The surface this nanobody covers on HisH, a subunit of imidazole glycerol phosphate synthase from Coriobacteriia, is built from strands, the loops beside them and a few helical residues. It mixes histidines, threonines and acidic groups with hydrophobic side chains. Every structure and outcome here is computed, with no affinity measurement behind it.

The target sequence is: MANAPTIAVIDYHKGNLSSVARGLARAGAEALVTDDPAQIRTADALVLPGVGSFYDAIAFMRESGQDEAVLDAVRGGAGVPFLGICLGLQLLFERGGEGVPTDGAAVESADSYGAGLAPGTVFEAEGRRWVRGLGLLHGSCTVLPSRRLKVPHVGWDQVHLTHSGSRHPLLQGFAEGTNVYFTHSYAVETDIDPSDAVALTHYARNFASVVCRGNLYGCQFHPEKSSAHGHQILENFVALARLSKGLE

The starting nanobody is: QVQLVESGGGLVQAGGSLRLSCAASGSIFRRIFMGWYRQAPGKQRELVAVIRDDGITSYADSVEGRSTISSDNAKNTVYLQLSSLKPEDTAVYYCNAFVTLRSNPNKLYDYWGQGTQVTVSS

Here is the predicted structure of the unmutated complex.
């Protein structure tokens, strides 16, 4: 039958989903592109791809019930593996600044990160407007500094593994300094928990280009567009999903 | 807080060599990465070299084979040896420390020096 794990590729926008789904299938998964919360809740693993702005993506997820389905699937003792790609990495965090509505009321927040607020809630903290993300990882996503410089960050760039990253199963066979394909205007800030940052890249500033905590993973680059080295990461993720399925 | 002080910059002829030093002060808990970056007039600041806390190094393609980064972790000092210098290596060179502090080991800090000018004449 299938030793292949069913991996839900969460659809909140159109675009690069076919490349992600094909990459997962080549890595040995049954890739299921879906916007259905029920399918998200029952998948063996999840991939959240990177399309649209932070606000637009998380707002769609809230309206469709995808946010609750993801949280249900990844939290708890038997949480399934999750991989966020590009914007999907950013949505793991507590707050983001991309696409935040500038009109209308913002909610007062009890703290700087919007603790207790539902995903997609617009709130004010530290003199600016934020959107609450999934809140699975501590930190913020902000625009890359762009004075006199080109933003978005587009092109092949190096990934530098932290000590823990060089030992992490997601990055098995992935060499220090490997070039991968980036296309993004926002990145996670240094307010991230240091143990969650397993690789760094520099463009305009230093940012975590790979994050890992428990069953939660994220890549700021596009592994599905990063040739053999990117494919290695998808293979490692499918292996993690297969292992997780076998332990349930 | 951490302060980074660069030294060793200056004017050099093409084909020459320089050694840059960066001394870090402050209560660093972990040195995740230390490194050198450079910014030429009108250009983006770009990586030159980084060194990880276990000694693993990485270099930008433009300087590979012509540079060596090293550290004296006991002194919180990082060095960049540049050789076979070219006019396009002319830039302000910045030391960077990406660290956690003893006062808050659970937060990342990204510190930058004031920079040291390297000018390579043809």
């Amino acid at each position: 039958m299938a030793n292949a794990p069913t991996i839900a590729v969460i659809d909140y926008h159109k675009g690069n989903l076919s490349s992600v789904a094909r990459g997962l299938a080549r890595a040995g998964a049954e890739a299921l592109v879906t916007d259905d919360p029920a399918q998200i809740r029952t998948a063996d693993a999840l991939v959240l791809p990177g399309v649209g702005s932070f606000y637009d993506a998380i707002a769609f997820m809230r309206e469709s019930g995808q946010d609750e389905a993801v949280l249900d699937a990844v939290r708890g003792g038997a949480g399934v593996p999750f991989l966020g790609i590009c914007l999907g990495l950013q949505l793991l965090f507590e707050r983001g600044g991309e696409g935040v509505p500038t009109d209308g009321a913002a909610v007062e927040s009890a703290d700087s990160y919007g603790a207790g607020l539902a995903p997609g809630t617009v709130f004010e903290a530290e003199g600016r407007r934020w959107v609450r993300g999934l809140g699975l990882l501590h930190g913020s996503c902000t625009v890359l500094p762009s004075r006199r410089l080109k933003v978005p960050h587009v092109g092949w760039d190096q990934v530098h593994l932290t000590h823990s990253g060089s030992r992490h199963p997601l990055l098995q066979g992935f060499a220090e300094g490997t070039n991968v394909y980036f296309t993004h205007s926002y990145a996670v800030e240094t307010d991230i928990d240091p143990s969650d940052a397993v690789a760094l890249t520099h463009y305009a500033r230093n940012f975590a280009s790979v994050v890992c905590r428990g069953n939660l993973y994220g890549c700021q680059f596009h592994p599905e567009k990063s040739s053999a080295h990117g494919h290695q990461i998808l293979e490692n993720f499918v292996a993690l999903a297969r292992l997780s399925k076998g332990l349930e | 807080q951490v302060q980074l002080v660069e030294s060793g910059g200056g004017l050099v002829q093409a084909g020459g060599s320089l050694r840059l030093s960066c001394a870090a002060s402050g209560s660093i808990f972990r040195r995740i990465f230390m490194g050198w970056y450079r910014q030429a007039p009108g250009k983006q600041r770009e990586l030159v070299a980084v060194i990880r806390d276990d000694g693993i190094t990485s270099y930008a393609d433009s300087v590979e084979g012509r540079s060596t980064i090293s550290s004296d972790n006991a002194k919180n000092t990082v060095y960049l040896q540049l050789s076979s210098l070219k006019p396009e290596d002319t830039a302000v060179y910045y030391c960077n420390a990406f660290v956690t502090l003893r006062s808050n080991p659970n937060k990342l800090y990204d510190y930058w020096g004031q920079g040291t000018q390297v000018t390579v004449s043809s």

Residues are numbered sequentially along each chain, not by an antibody scheme. At the outset, the binder's CDR1 and CDR2 lie over the target's stretch from Gln158 to His163, with further contacts to Leu200 and Glu176. CDR3 meets the target's Thr190, Pro194, Leu200 and Asn206, while framework residues reach its Leu149, His202, Tyr203 and Asn206. Each round makes one or more swaps in the baseline, the best design so far, and compares the result with it.

Round 1. Should Arg52→Lys be adopted, the target is predicted to be held far more weakly. In CDR2, the arginine hydrogen-bonds to the backbone of the target's Leu161 and Thr162 and rests against Thr162 and His163. With lysine, no reliable binding arrangement emerges. Lysine keeps the positive charge but trades a flat, branched guanidinium group for a single amine, so charge alone appears insufficient. The baseline stays.

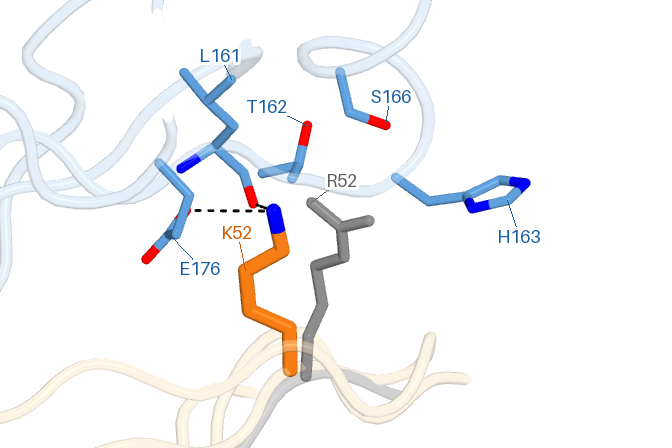
Arg52→Lys near the target's Leu161, Thr162 and His163, with the old side chain gray, the new one orange and target residues blue. These views use one predicted model apiece and draw its polar contacts as dashes; the text follows the consensus of the predictions, so the two can differ.

Round 2. After Arg52→Ile, the predicted affinity for the target is far lower. Isoleucine is short and nonpolar, and its side chain cannot donate the hydrogen bonds that arginine makes to the target backbone. The variant cannot be placed on the target with confidence, and arginine is kept.

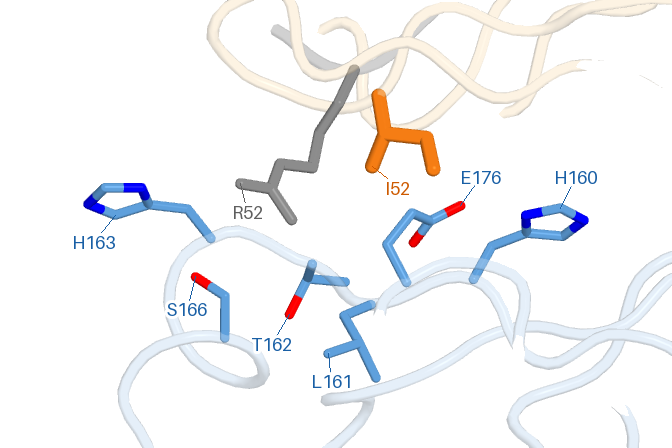
Arg52→Ile beside the target's His160, Leu161, Thr162 and His163.

Round 3. Under Phe33→Leu, Asn106→Lys and Lys107→Arg together, computed affinity goes up. In CDR1, Phe33 lies against the target's His160, Leu161, Thr162 and Leu200, whereas the smaller leucine keeps only His160 and Leu200. In CDR3, position 106 stays at the fringe of the target loop around Asp193. Position 107 moves from grazing the target to hydrogen-bonding with its Thr190 and packing against its Asp191, an acidic neighbor that should suit arginine.

Meanwhile, the binder's Arg52 loses its bond to the backbone of the target's Thr162. The new grip at 107 is a plausible source of the gain, but the swaps arrive together and none can take the credit alone. All three enter the baseline.

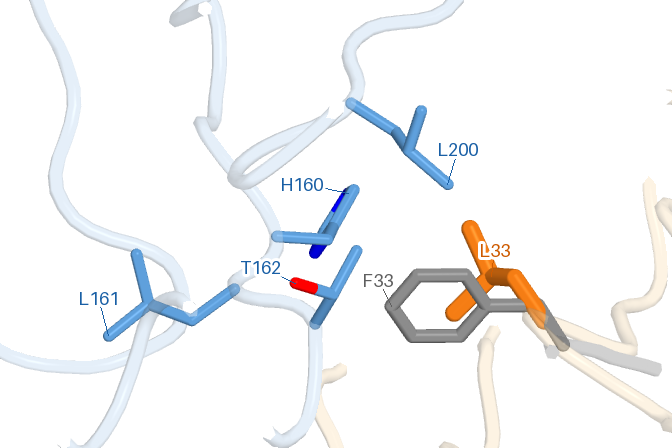
Phe33→Leu among the target's His160, Leu161, Thr162 and Leu200.

Round 4. Should Leu108→Asp be adopted, the target is expected to be held much more weakly. This CDR3 leucine packs against the target's Thr190 and Pro194, while its backbone hydrogen-bonds to Thr190. The aspartate variant yields no trustworthy pose. A likely reason is that it replaces a hydrophobic contact with a charge that is costly to bury, close to an already acidic loop. Leucine remains.

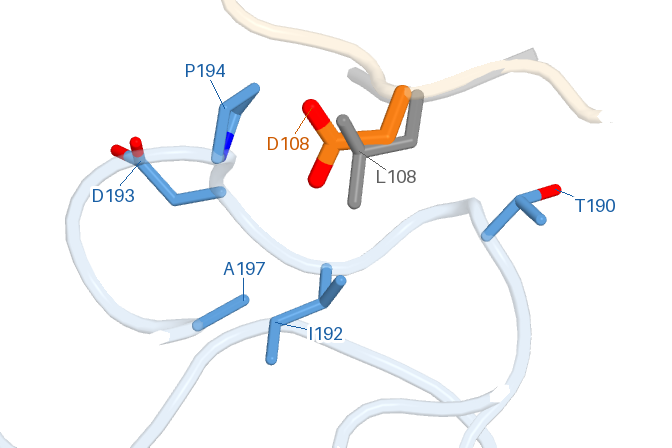
Leu108→Asp, overlaid on the earlier pose, near the target's Thr190, Asp193 and Pro194.

Round 5. After Phe98→Ile, the modelled affinity is higher. The phenylalanine in CDR3 touches the target's Thr190, Leu200 and Asn206, and isoleucine retains the latter two. Elsewhere, the binder's Leu108 loses one of its bonds to the target's Thr190, and the binder's Asp110 loses a bond to the backbone of the target's Asn206. These losses do not explain an improvement, though a compact aliphatic side chain may simply fit better against Leu200 than a ring does. Ile98 is carried forward.

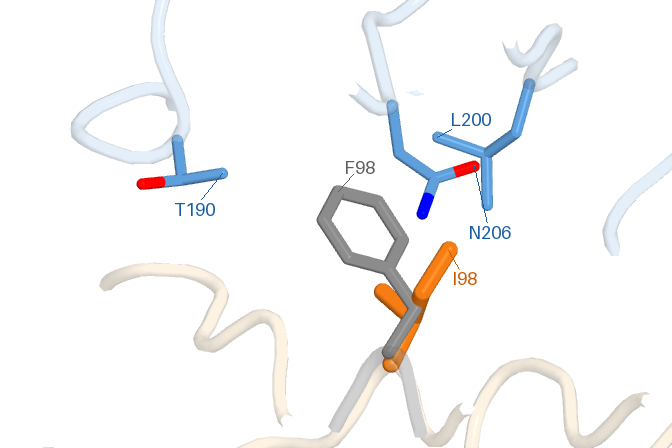
Phe98→Ile beside the target's Thr190, Leu200 and Asn206.

Round 6. Under Val50→Ile, Ser58→Arg and Ile98→Thr, predicted affinity goes down sharply. In the baseline, Val50 sits against the target's His160, Ser58 against its Glu176, and Ile98 against its Leu200 and Asn206. The variant has no dependable pose. Extra bulk in CDR2 could crowd the interface, and threonine brings a hydroxyl to a hydrophobic contact, but these effects cannot be separated. None of the swaps is kept.

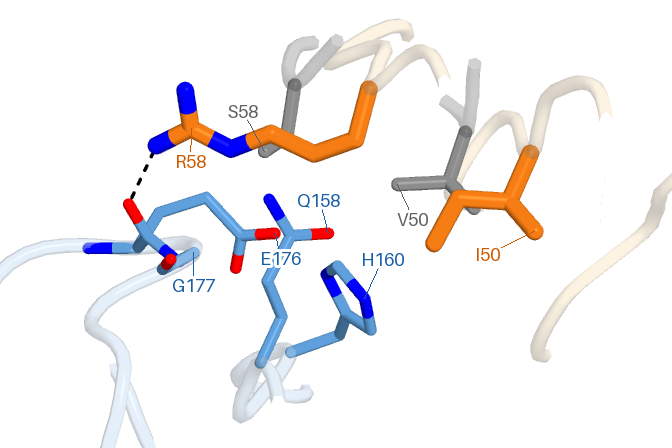
Ser58→Arg and Val50→Ile near the target's Gln158, His160 and Glu176.

Round 7. Should Arg52→Tyr be adopted, the target is predicted to be held far less tightly. The baseline arginine still bonds to the backbone of the target's Leu161 and lies along its Thr162 and His163. Tyrosine can also donate a hydrogen bond, but from a rigid ring that probably cannot follow the same path. No convincing complex forms in the model, so the baseline stands.

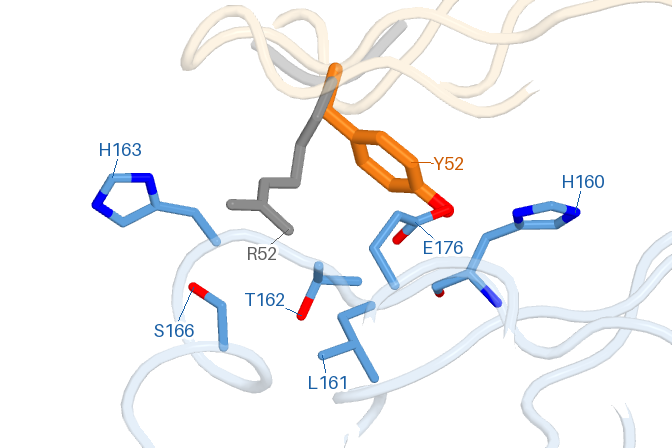
Arg52→Tyr, overlaid on the earlier pose, beside the target's Leu161, Thr162 and His163.

Round 8. After Leu33→Phe, Arg107→Lys and Leu108→Trp, the computed affinity is far lower. Phe33 regains the target's Leu161 and Thr162. Lys107 still touches the target's Thr190 and Asp191, but without arginine's hydrogen bond. Trp108 keeps leucine's packing against the target's Thr190, Ile192 and Pro194 and reaches Leu200, yet loses the backbone-to-backbone bond with Thr190.

The binder's Gln44, Arg52 and Asp110 all gain hydrogen bonds, so a longer list of contacts need not mean a better design. The loosened hold on the target's Thr190 may matter more, although no single swap can be blamed. The baseline is unchanged.

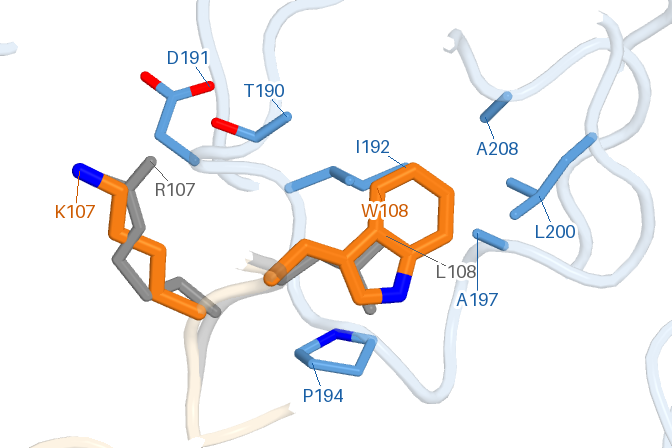
Leu108→Trp and Arg107→Lys near the target's Thr190, Asp191, Ile192, Pro194 and Leu200.

Round 9. Under Arg52→Gln, expected affinity goes down steeply. Glutamine offers an amide that can donate hydrogen bonds, but it is shorter than arginine and neutral. Its placement on the target is too uncertain to read contacts from, which suggests that polarity alone cannot replace arginine's reach to the target's Leu161. The swap is dropped.

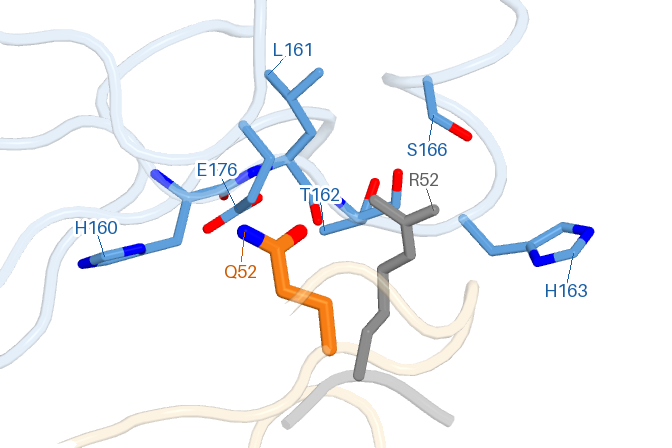
Arg52→Gln, overlaid on the earlier pose, near the target's Leu161, Thr162 and His163.

Round 10. Should Thr100→Ser be adopted, the target is modelled as being held much more weakly. Threonine in CDR3 packs against the target's Pro194, while serine, lacking the methyl group, only brushes it. The binder's Arg107 also loses its bond to the target's Thr190, and Arg52 leaves the target's His163 while gaining a salt bridge with Glu176. The binder's Ile32 picks up the target's Thr162. One small methyl group thus seems to help seat the wider interface, and Thr100 stays.

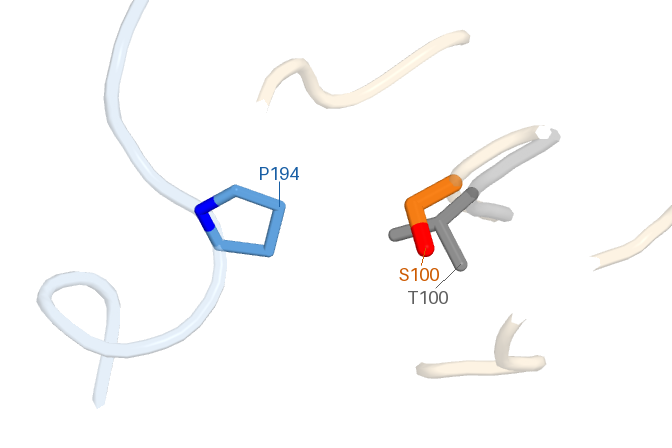
Thr100→Ser next to the target's Pro194.

Round 11. After Arg52→Lys, Asp53→Glu and Asp54→Gln, the predicted affinity is far lower. In the baseline, Asp53 only skims the target's His163, while Asp54 packs against it and hydrogen-bonds to it. The altered CDR2 gives no credible pose. Lysine at 52 was enough to produce that result in round 1, so little can be learned about the other swaps. All three are discarded.

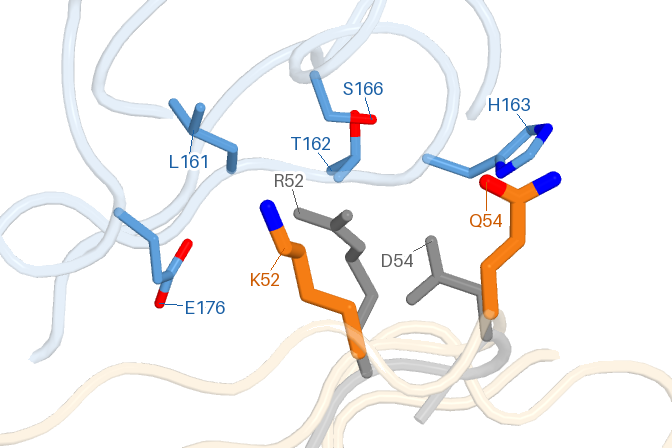
Arg52→Lys and Asp54→Gln near the target's Leu161, Thr162 and His163.

Round 12. Under Tyr59→His, computed affinity holds about steady. Both rings make only glancing contact with the target's Gln158, so this CDR2 side chain probably contributes little. The binder's Ser58 gains a hydrogen bond to the target's His160, with no clear benefit. The baseline keeps tyrosine.

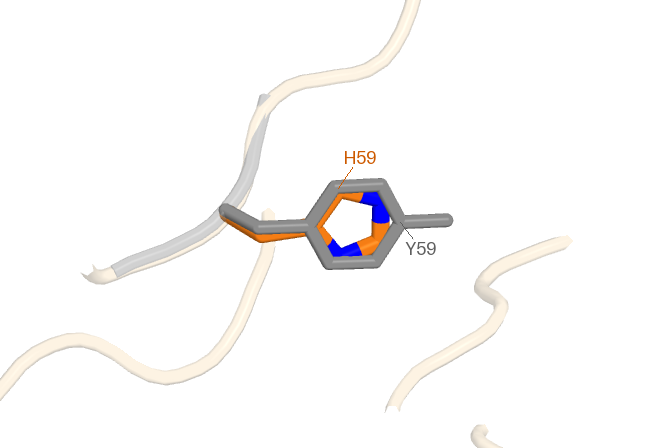
Tyr59→His, with no target residue close enough to be drawn.

Round 13. Should Arg52→Met be adopted, the target is expected to be held far more weakly. Methionine is long and flexible and could in principle mimic arginine's packing along the target's Thr162 and His163, but it has no charge or hydrogen-bond donor at its tip. The pose is again unresolved, suggesting that the polar end matters as well as the stalk. Arginine is retained.

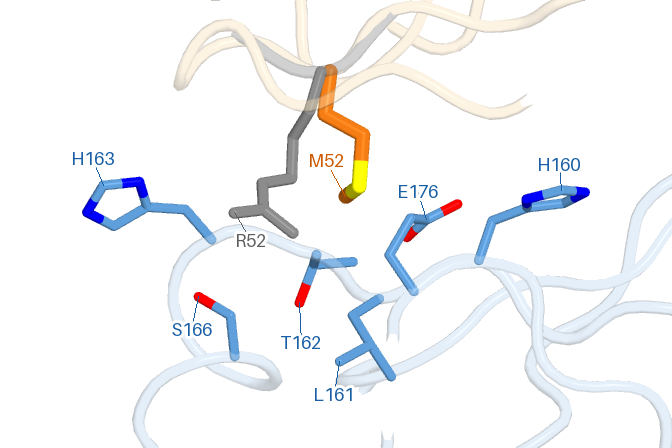
Arg52→Met, overlaid on the earlier pose, beside the target's Leu161, Thr162 and His163.

Round 14. After Thr57→Val, the modelled affinity is about the same. The swap replaces a hydroxyl with a methyl while preserving shape, and either residue sits just at the edge of the target's Glu176. The bond between the binder's Ser58 and the target's His160 appears again, still without a clear gain. Threonine stays in the baseline.

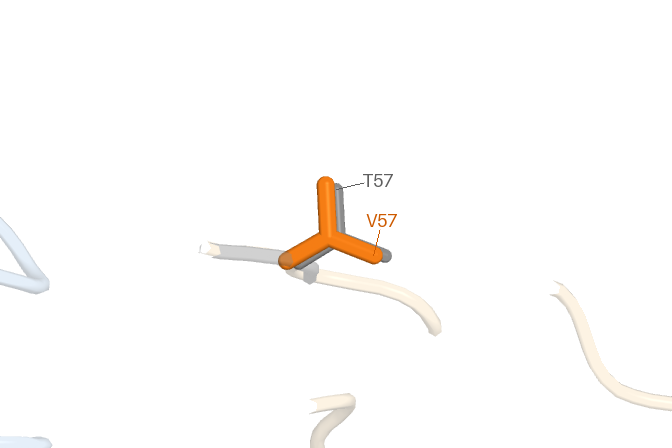
Thr57→Val, with no target residue near enough to be shown.

Round 15. Under Ser58→Asn, Arg107→Ala and Leu108→Tyr, predicted affinity goes down by a wide margin, and no binding geometry can be trusted. Alanine cannot make arginine's bond to the target's Thr190. Tyrosine puts a large ring where leucine fits against the target's Ile192 and Pro194, and asparagine adds bulk beside its Glu176. Any of these could contribute, and none is carried forward.

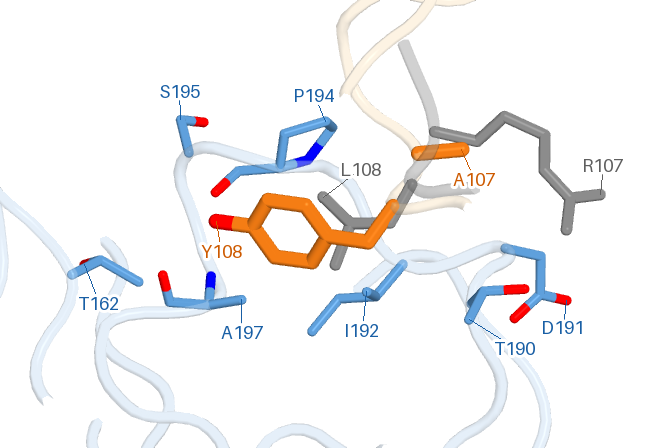
Leu108→Tyr and Arg107→Ala, overlaid on the earlier pose, near the target's Thr190, Asp191, Ile192 and Pro194.

Round 16. Should Val50→Tyr, Arg52→Tyr and Arg107→Lys be adopted, the target is predicted to be held far more weakly. These swaps enlarge the residue facing the target's His160 and remove the arginines that bond to its Leu161 and Thr190. The variant finds no well-defined position on the target. Tyr52 alone did the same in round 7, so the other swaps cannot be judged separately. The baseline holds.

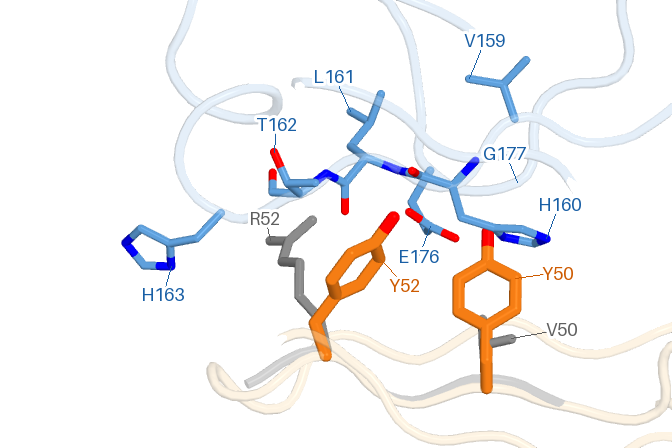
Arg52→Tyr and Val50→Tyr, overlaid on the earlier pose, near the target's His160, Leu161, Thr162 and His163.

Round 17. After Leu108→Ile, the computed affinity is lower. Isoleucine preserves both the backbone bond to the target's Thr190 and the packing against its Thr190, Ile192 and Pro194, and the binder's Arg52 gains a salt bridge with the target's Glu176. The contacts do not account for the decline, though branching closer to the backbone may make for a poorer fit. Leucine is kept.

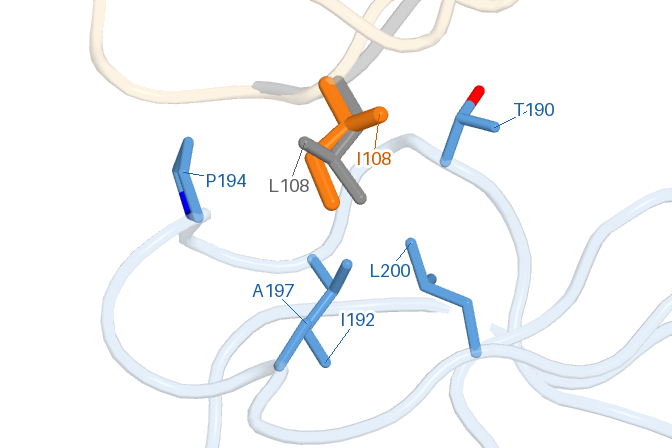
Leu108→Ile among the target's Thr190, Ile192, Pro194 and Leu200.

The best design overall is the baseline set in round 5, carrying Phe33→Leu, Phe98→Ile, Asn106→Lys and Lys107→Arg. It is predicted to bind far better than the starting nanobody, and its interface is modelled with confidence.

Its sequence is: QVQLVESGGGLVQAGGSLRLSCAASGSIFRRILMGWYRQAPGKQRELVAVIRDDGITSYADSVEGRSTISSDNAKNTVYLQLSSLKPEDTAVYYCNAIVTLRSNPKRLYDYWGQGTQVTVSS

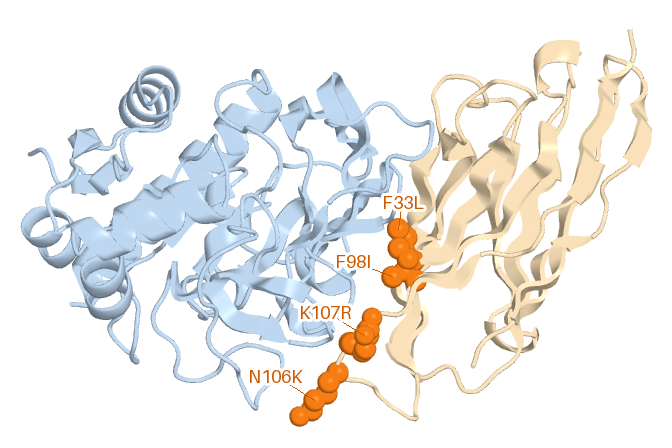
The whole final complex, with the target pale blue, the binder pale orange and the side chains that differ from the start as orange spheres.

For this target, the predictions favor arginine at binder position 52, bonding to the backbone of the target's Leu161 and lying along Thr162 and His163. Lysine, isoleucine, tyrosine, glutamine and methionine all fare far worse there. In CDR3, they favor leucine at 108 against the target's Thr190, Ile192 and Pro194, threonine at 100 against Pro194, and isoleucine over phenylalanine at 98 against Leu200. The binder's Arg107, bonded to the target's Thr190, and Leu33, resting on its His160 and Leu200, belong to the favored set, although neither is tested alone.

Around this core, the best design keeps Asp54 bonded to the target's His163, Asn96 and Asp110 bonded to its Asn206, and Tyr37 and Trp112 against its His202, though their individual worth is unknown. Binder positions 57 and 59 tolerate the conservative swaps tried. The predictions argue against replacing Arg52, trimming Thr100 to serine, or putting aspartate, isoleucine or, less certainly, a large ring at 108. They favor side chains that fit closely over those that merely add contacts.